# Substitutions in a minibinder against a dienelactone hydrolase family protein

The target is a dienelactone hydrolase family protein from Myxococcota, or possibly one domain of it.

Target sequence: MTTKVTFSTKAGGTIEGALCEPPGAGVTGALVVVHEWHGLNEVMKLHCERFAQAGFLALVPDLFHGKVAKDDDEAAKLLGTFDFQKAVGEIGETVAYLRSHPRCNGRVAVTGFCLGGALTLAAARYIPALAAAVPFYGLPRFPSDEFTNVKAPICGHYARVDDWANPSVAEEIQRKVRAGGGQMDLYIYDAGHAFMRSTDSSRYEPKSAELAWQRTVDFLQRHIG

Starting minibinder, 63 residues: MEKRILFVFPIPRRRLPGGIVRVMFIFFVENEDGSTTNYIVESKINPSDLDIDKISEKFLKEI

Modelled complex:
Amino acid sequence: MTTKVTFSTKAGGTIEGALCEPPGAGVTGALVVVHEWHGLNEVMKLHCERFAQAGFLALVPDLFHGKVAKDDDEAAKLLGTFDFQKAVGEIGETVAYLRSHPRCNGRVAVTGFCLGGALTLAAARYIPALAAAVPFYGLPRFPSDEFTNVKAPICGHYARVDDWANPSVAEEIQRKVRAGGGQMDLYIYDAGHAFMRSTDSSRYEPKSAELAWQRTVDFLQRHIG
Amino acid sequence: MEKRILFVFPIPRRRLPGGIVRVMFIFFVENEDGSTTNYIVESKINPSDLDIDKISEKFLKEI
Repeated sequence: MTTKVTFSTKAGGTIEGALCEPPGAGVTGALVVVHEWHGLNEVMKLHCERFAQAGFLALVPDLFHGKVAKDDDEAAKLLGTFDFQKAVGEIGETVAYLRSHPRCNGRVAVTGFCLGGALTLAAARYIPALAAAVPFYGLPRFPSDEFTNVKAPICGHYARVDDWANPSVAEEIQRKVRAGGGQMDLYIYDAGHAFMRSTDSSRYEPKSAELAWQRTVDFLQRHIG
Repeated sequence: MEKRILFVFPIPRRRLPGGIVRVMFIFFVENEDGSTTNYIVESKINPSDLDIDKISEKFLKEI
């Protein structure tokens, strides 16, 4: 079940989000789940709930601040005024919130899809003390040399047929992470962009999605469990 | 610091005659002073020529 939460930032603003608590009363690893370009919509709440059922304290921060696109035209409009750097800062504030949460064991990871996948890699580079990162089919475009400085373990999921998040760019990022002594697992699926989007039959590829899910849960159990 | 592209989002808008596609690109740019600017650029692209890295390099030189 998803509950709405609101928490304060250092700058005096607020962040809203969807919080999904795992069953039981125990302390667990926590996970920031970064939404796609449509905002905090139904599929993002489904992902959040699925992570909670897998045993993680999961939170989707609302990076569109109350706006949800009903179609791609609205999403493009929202994206036109979206502040990528501010969003990375808000993800950092969300990590801090979860780290201090009574049900968090102190280890916080970031995951995300499409736009959120790019933000997840940016978070791995710029947010200190991140325990792990799991990007799905998203790539930032800042120089790949920046990834020689990333020590958080990364588990990346990319689609072979994806001109937006080209797997060859993900492979270059993996090389740079490894050159800096970090760890990055990289999986490339026979699928298209957004193959995890279970609410969109034109994008969803269930075989790849289930395999990527199993790999993600296993990875998160090792690094934040 | 130099300008750099943080992220690029290509949005195919409409298929045109001759197999050409009108694509809207949103470039997320970090400026020299650390501020950010988003640029929205539409282009008519042959799908066989779609190369995000090349398009981004060309755009960055233009701004």

The site combines helices and loops of the target. It includes aromatic residues (Trp37, Phe82, Phe84, Phe142, Trp164), aliphatic ones (Leu79, Leu115, Ala118) and polar or charged ones (Asp73, Gln85, Arg141, Glu146). The binder meets it with three strands and a helix.

All structures and effects described here come from computation and have not been verified by measurement. Each candidate is built from, and compared with, the best design so far, called the reference.

## Candidate 1: p.Arg4Leu + p.Leu6Gly

In the binder's first strand, Arg4 hydrogen-bonds to target Tyr126 and forms a salt bridge with Glu146. Binder Leu6 lies against target Phe84, Gln85 and Phe142 and makes a backbone hydrogen bond with Arg141.

Should these substitutions be adopted, the target is predicted to be held far more weakly. The model finds no reliable placement for the binder. Losing a charge pair, removing a hydrophobic side chain and loosening the strand with glycine could each contribute. The starting design remains the reference.

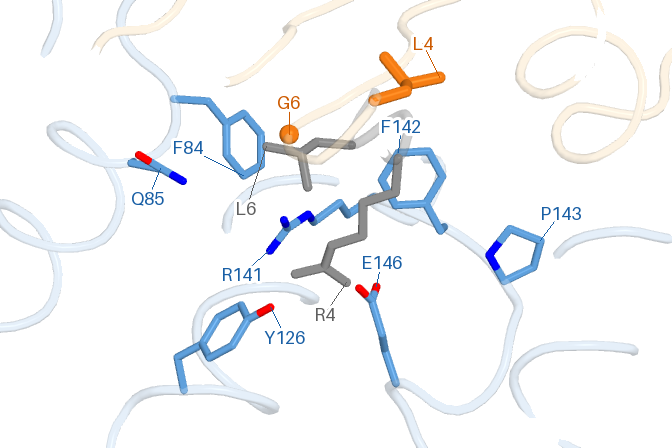
The p.Arg4Leu + p.Leu6Gly site, with old side chains gray, new ones orange and target residues blue, including Phe84, Tyr126, Phe142 and Glu146. These views use one predicted model apiece and draw its polar contacts as dashes; the text follows the consensus of the predictions, so the two can differ.

## Candidate 2: p.Ile5Trp + p.Pro10Ala

On the same strand, binder Ile5 pairs its backbone with target Phe142. Binder Pro10 rests on target Trp164 and hydrogen-bonds to it through the backbone.

After these substitutions, the binder is expected to bind more loosely. Trp5 leans on target Arg141 and Phe142 without the backbone bond, while Ala10 only grazes Trp164. The added bulk may not repay those losses, and the pair is dropped.

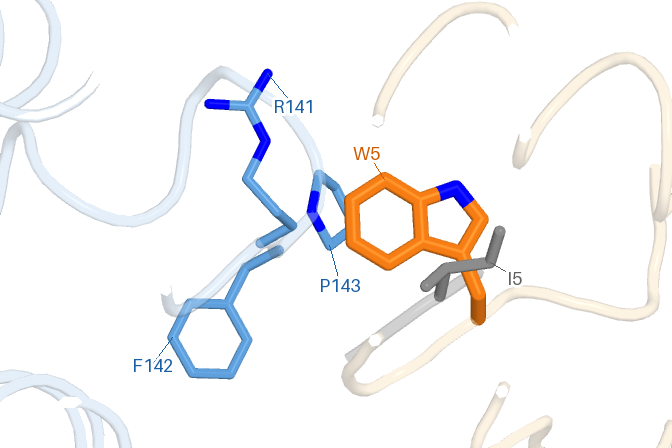
The p.Ile5Trp substitution beside target Arg141, Phe142 and Pro143.

## Candidate 3: p.Val8Leu

Binder Val8, midway along the first strand, sits against target Arg141.

Once p.Val8Leu is in the sequence, predicted affinity is lower. Leu8 still meets Arg141, so the partner alone does not explain the decline. Valine's β-branched shape may suit the strand better, and it stays.

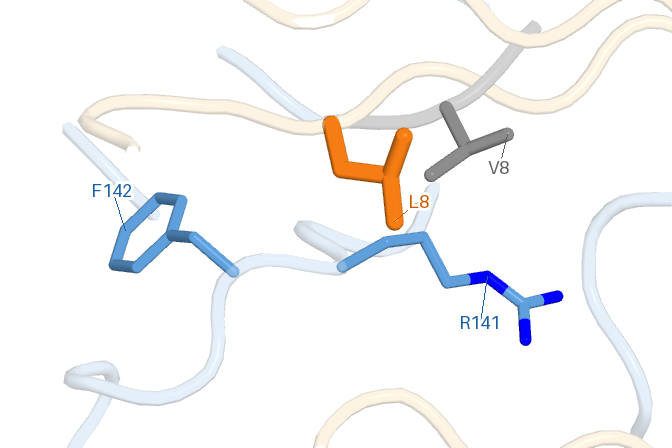
The p.Val8Leu substitution with target Arg141 and Phe142.

## Candidate 4: p.Glu30Asp + p.Asp53Gln

Glu30, in the binder's second strand, touches and hydrogen-bonds to target Gln85. Asp53, in the binder's helix, forms a salt bridge with target Arg141.

In simulations of the complex, this variant is predicted to bind less favorably than the reference. Asp30 makes no lasting contact, probably because it is too short, and neutral Gln53 merely brushes target Pro143. Either lost interaction could be responsible, and neither substitution is kept.

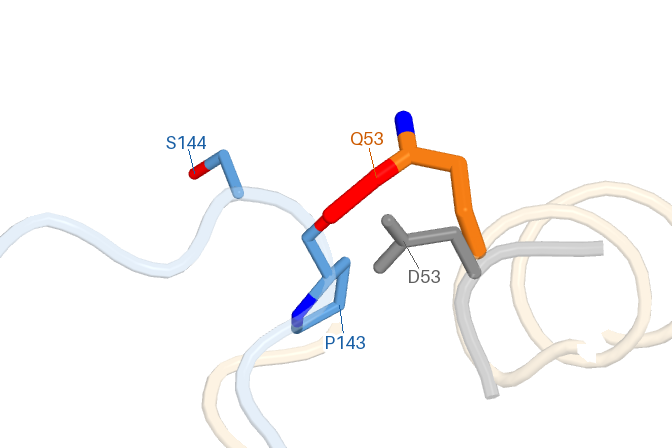
The p.Asp53Gln substitution near target Pro143 and Ser144, with the old binder laid onto the new pose.

## Candidate 5: p.Leu50Ile

Leu50 lies in a binder loop and makes only glancing contact with target Asp163.

The model predicts that p.Leu50Ile leaves binding about as it is, so the reference stands. Ile50 is similarly peripheral, just reaching target Arg141. The binder also loses the Arg4 salt bridge, the Leu6 backbone bond and the Phe7 contact with target Leu115. These same losses occur in candidates 2 to 4, so they are unlikely to explain those declines by themselves.

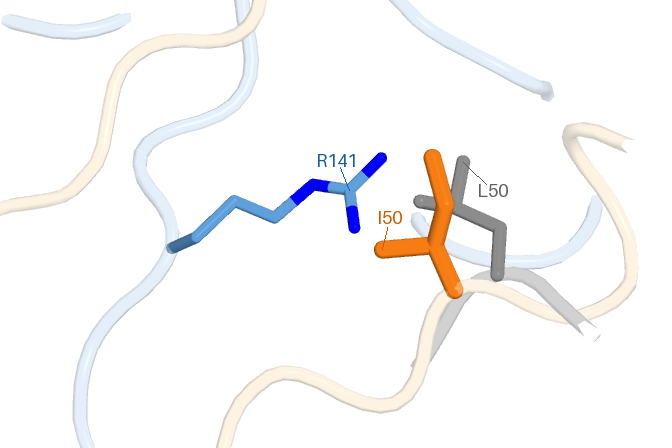
The p.Leu50Ile substitution near target Arg141, with the old binder laid onto the new pose.

## Candidate 6: p.Phe9His + p.Thr36Gln

Binder Phe9, in the first strand, nestles among target Trp37, Leu79, Cys114 and Trp164. Thr36, in the binder's third strand, touches target Gln85.

Computed for this pair: tighter binding to the target. His9 retains the Trp37 and Leu79 contacts. Gln36 hydrogen-bonds to the target backbone at Phe82, Phe84 and Gln85 and lies against Asp83 and Phe84. Binder Gly34 also gains a bond to target Gln85, and binder Leu50 settles against target Asp163. Glutamine's longer reach and its amide, which both donates and accepts hydrogen bonds, offer a plausible explanation, although neither substitution is tested alone. This candidate becomes the reference.

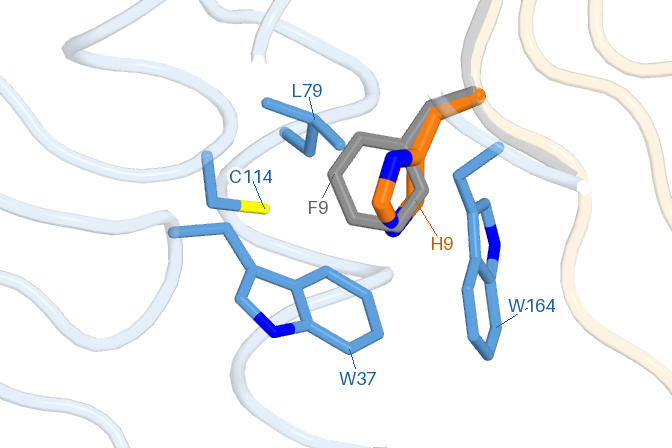
The p.Phe9His substitution among target Trp37, Leu79, Cys114 and Trp164.

## Candidate 7: p.Ile11Val + p.Ile40Lys

Binder Ile11 contacts target Trp37 and Ala76 from the first strand. Binder Ile40, in the third, scarcely reaches target Gly80.

Should both be adopted, the model expects the target to be held more tightly. Val11 keeps the same partners, and Lys40 only skims target Ala76, Lys77 and Gly80. Binder Pro10 and Gly34 actually lose their hydrogen bonds to the target, so the contacts do not account for the gain. Both substitutions enter the reference.

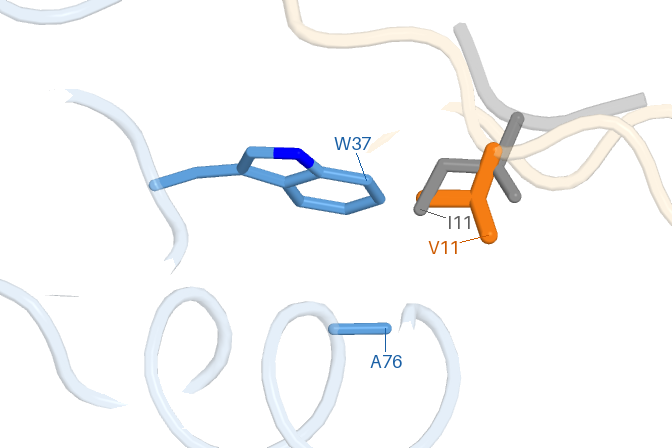
The p.Ile11Val substitution against target Trp37 and Ala76.

## Candidate 8: p.Phe7Glu + p.Phe28Trp

Binder Phe7, in the first strand, occupies a hydrophobic pocket formed by target Phe84, Leu115, Ala118, Leu139 and Trp164. Binder Phe28, in the second, rests on target Leu79 and Phe82.

After these substitutions, the binder is predicted to bind more loosely, and in a different pose. Glu7 touches target Phe84 and Gln85, hydrogen-bonding to the latter, while Trp28 has no stable partner. Burying a carboxylate in that pocket would probably be costly, and the larger ring may also fit poorly. Both are discarded.

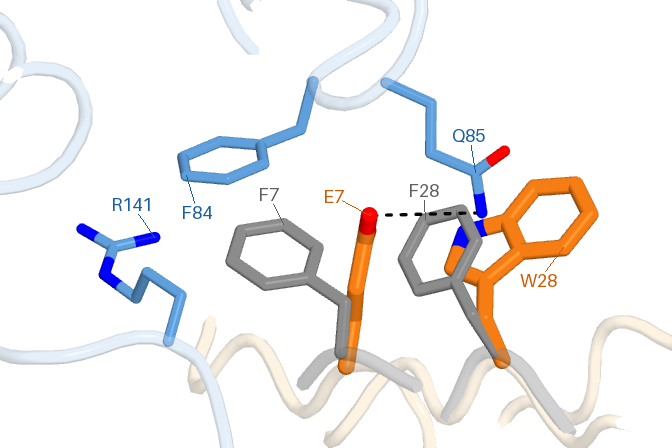
The p.Phe7Glu + p.Phe28Trp substitutions with target Phe84, Gln85 and Arg141, the old binder laid onto the new pose.

## Candidate 9: p.Phe7Val + p.Lys40Gln

Binder Phe7 again starts in its pocket, and binder Lys40 at the rim near target Ala76, Lys77 and Gly80.

Once these substitutions are in the sequence, computed affinity is lower. Val7 reaches only target Phe84 and Pro140, while Gln40 stays marginal. Valine is hydrophobic but seems too small to fill the pocket, though an effect of Gln40 cannot be excluded. The reference is unchanged.

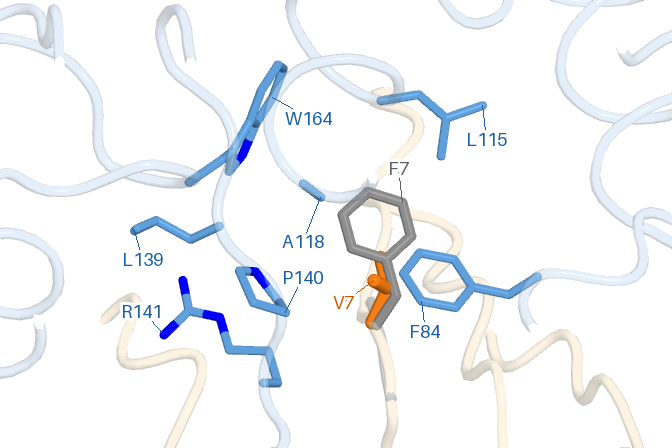
The p.Phe7Val substitution with target Phe84, Leu115, Ala118, Leu139, Pro140 and Trp164.

## Candidate 10: p.Ile5Phe + p.Gly34Ala

Binder Ile5 supplies the backbone bond to target Phe142. Gly34, in the binder's third strand, has no consistent target contact in this reference.

In simulations, this variant is predicted to bind less favorably than the reference and is set aside. Phe5 preserves the bond and adds contact with target Arg141, and Ala34 brushes target Gln85. No lost contact explains the result. An aromatic ring may be awkward at position 5, or position 34 may need glycine's flexibility.

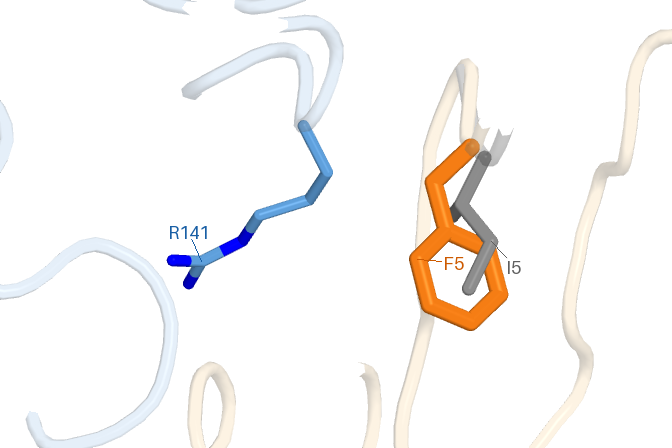
The p.Ile5Phe substitution beside target Arg141.

## Candidate 11: p.Phe7Tyr

This substitution adds a hydroxyl to binder Phe7, whose ring contacts target Phe84, Leu115, Ala118, Leu139 and Trp164.

The model predicts that p.Phe7Tyr strengthens binding to the target, giving a new reference. Tyr7 keeps those partners except Leu139. Unlike glutamate or valine, it preserves the aromatic ring that seems to suit the pocket. No new hydrogen bond appears, so its advantage over phenylalanine remains unexplained.

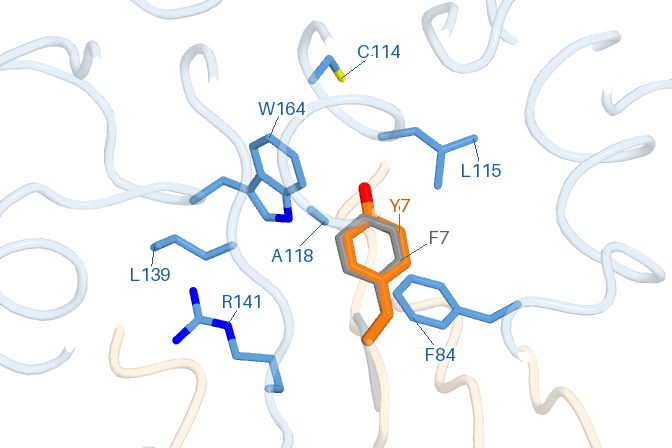
The p.Phe7Tyr substitution among target Phe84, Cys114, Leu115, Ala118, Leu139 and Trp164.

## Candidate 12: p.Leu50Ile

In the current reference, binder Leu50 rests against target Asp163.

Computed for p.Leu50Ile in this setting: essentially unaltered binding. Ile50 makes the same contact, suggesting that this loop position accepts either isomer. Leucine is retained.

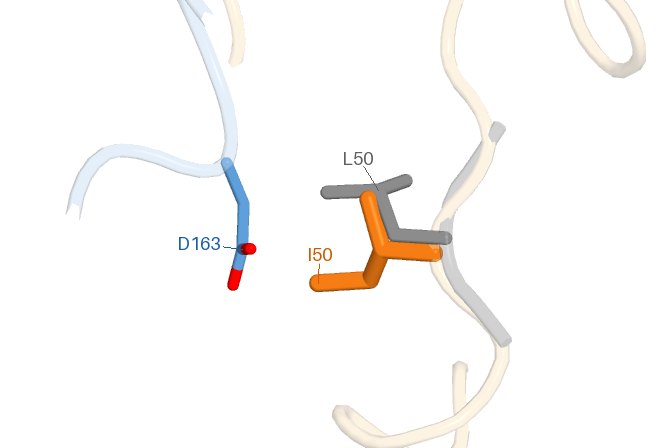
The p.Leu50Ile substitution against target Asp163.

## Candidate 13: p.Leu6Met + p.Lys40Glu

Binder Leu6 contacts target Phe84 and Gln85 and bonds to the Arg141 backbone. Binder Lys40 remains at the rim, near target Ala76, Lys77 and Gly80.

Should this pair be adopted, the target is expected to be held about equally tightly. Met6 keeps Phe84 and the backbone bond, trading Gln85 for Phe142. Glu40 just grazes target Gly80, and binder Ile26 loses contact with target Ala76. Methionine appears to stand in for leucine, and charge at position 40 seems to matter little. The reference stays.

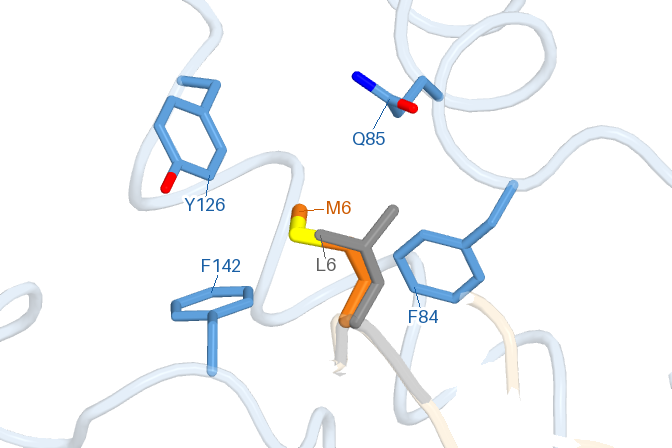
The p.Leu6Met substitution with target Phe84, Gln85, Tyr126 and Phe142.

## Candidate 14: p.Leu50Ile + p.Ile52Met

Binder Leu50 touches target Asp163, and Ile52, in the binder's helix, lies against target Arg141.

After these substitutions, predicted binding is much as before. Ile50 adds target Trp164, Met52 moves from Arg141 to Trp164, and binder Ile5 picks up contact with Arg141. The rearranged packing appears to be an even exchange and is not carried forward.

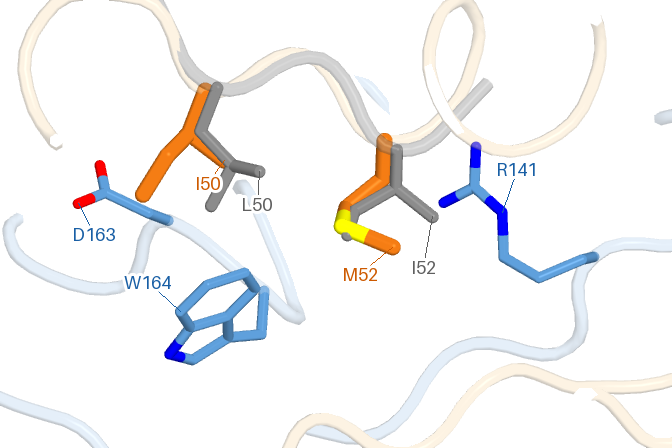
The p.Leu50Ile + p.Ile52Met substitutions near target Arg141, Asp163 and Trp164.

## Candidate 15: p.Val8Ala + p.Ser35Pro

Binder Val8 leans on target Arg141, while Ser35, in the binder's third strand, lightly touches target Gln85.

Once both are in the sequence, modelled affinity is lower. Ala8 hardly reaches Arg141, Pro35 has no lasting contact, and binder Gln36 loses its bond to the target Gln85 backbone. Binder His9 and Pro10 gain hydrogen bonds to target Trp164, evidently without compensating. Alanine may be too small, or proline may distort the strand. Neither is kept.

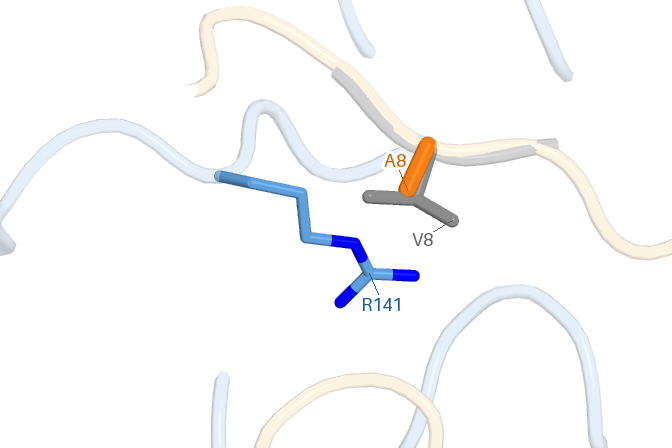
The p.Val8Ala substitution beside target Arg141.

## The final design

Candidate 11 is the best overall, carrying p.Phe7Tyr + p.Phe9His + p.Ile11Val + p.Thr36Gln + p.Ile40Lys. It is predicted to bind far better than the starting design, with a confidently modelled interface.

Final sequence: MEKRILYVHPVPRRRLPGGIVRVMFIFFVENEDGSQTNYKVESKINPSDLDIDKISEKFLKEI

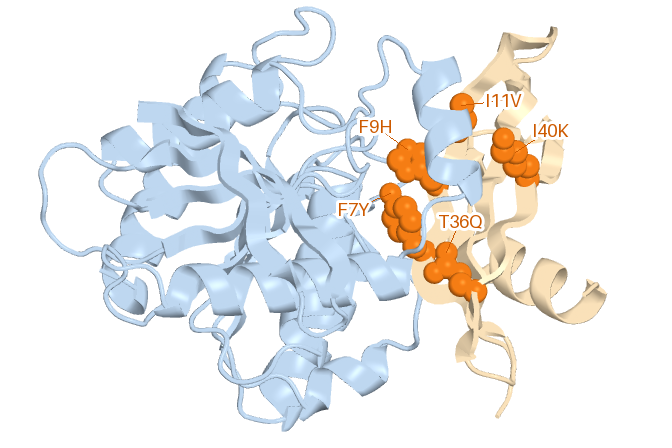
The final complex, with the target pale blue, the binder pale orange and side chains that differ from the start as orange spheres.

## What the target wants from a binder

The predictions favor an interface built around the binder's first strand, with backbone bonds from positions 5 and 6 to target Phe142 and Arg141. Position 7 prefers an aromatic ring, tyrosine best of those tried, in the pocket of target Phe84, Leu115, Ala118 and Trp164. Position 6 accepts leucine or methionine, and position 8 favors valine. Binder His9, Pro10 and Val11 cover target Trp37, Leu79 and Trp164, with binder Ile26 and Phe28 adding hydrophobic contact around target Leu79.

Around this core, the favored design uses long or amide-bearing polar side chains: binder Gln36 and Asn38 bond to the target backbone between Leu79 and Gln85, and binder Glu30 reaches target Gln85. Binder Arg4, Arg13 and Asp53 pair with target Glu146, Asp73 and Arg141, respectively. Binder positions 40, 50 and 52 appear more tolerant.

The predictions disfavor leucine at position 8 and, above all, replacing Arg4 and Leu6 together with leucine and glycine. Other cautions rest on paired substitutions and are individually less certain: a small or charged residue at 7, an aromatic at 5, alanine at 8, 10 or 34, tryptophan at 28, proline at 35, a shorter acid at 30 and loss of the charge at 53.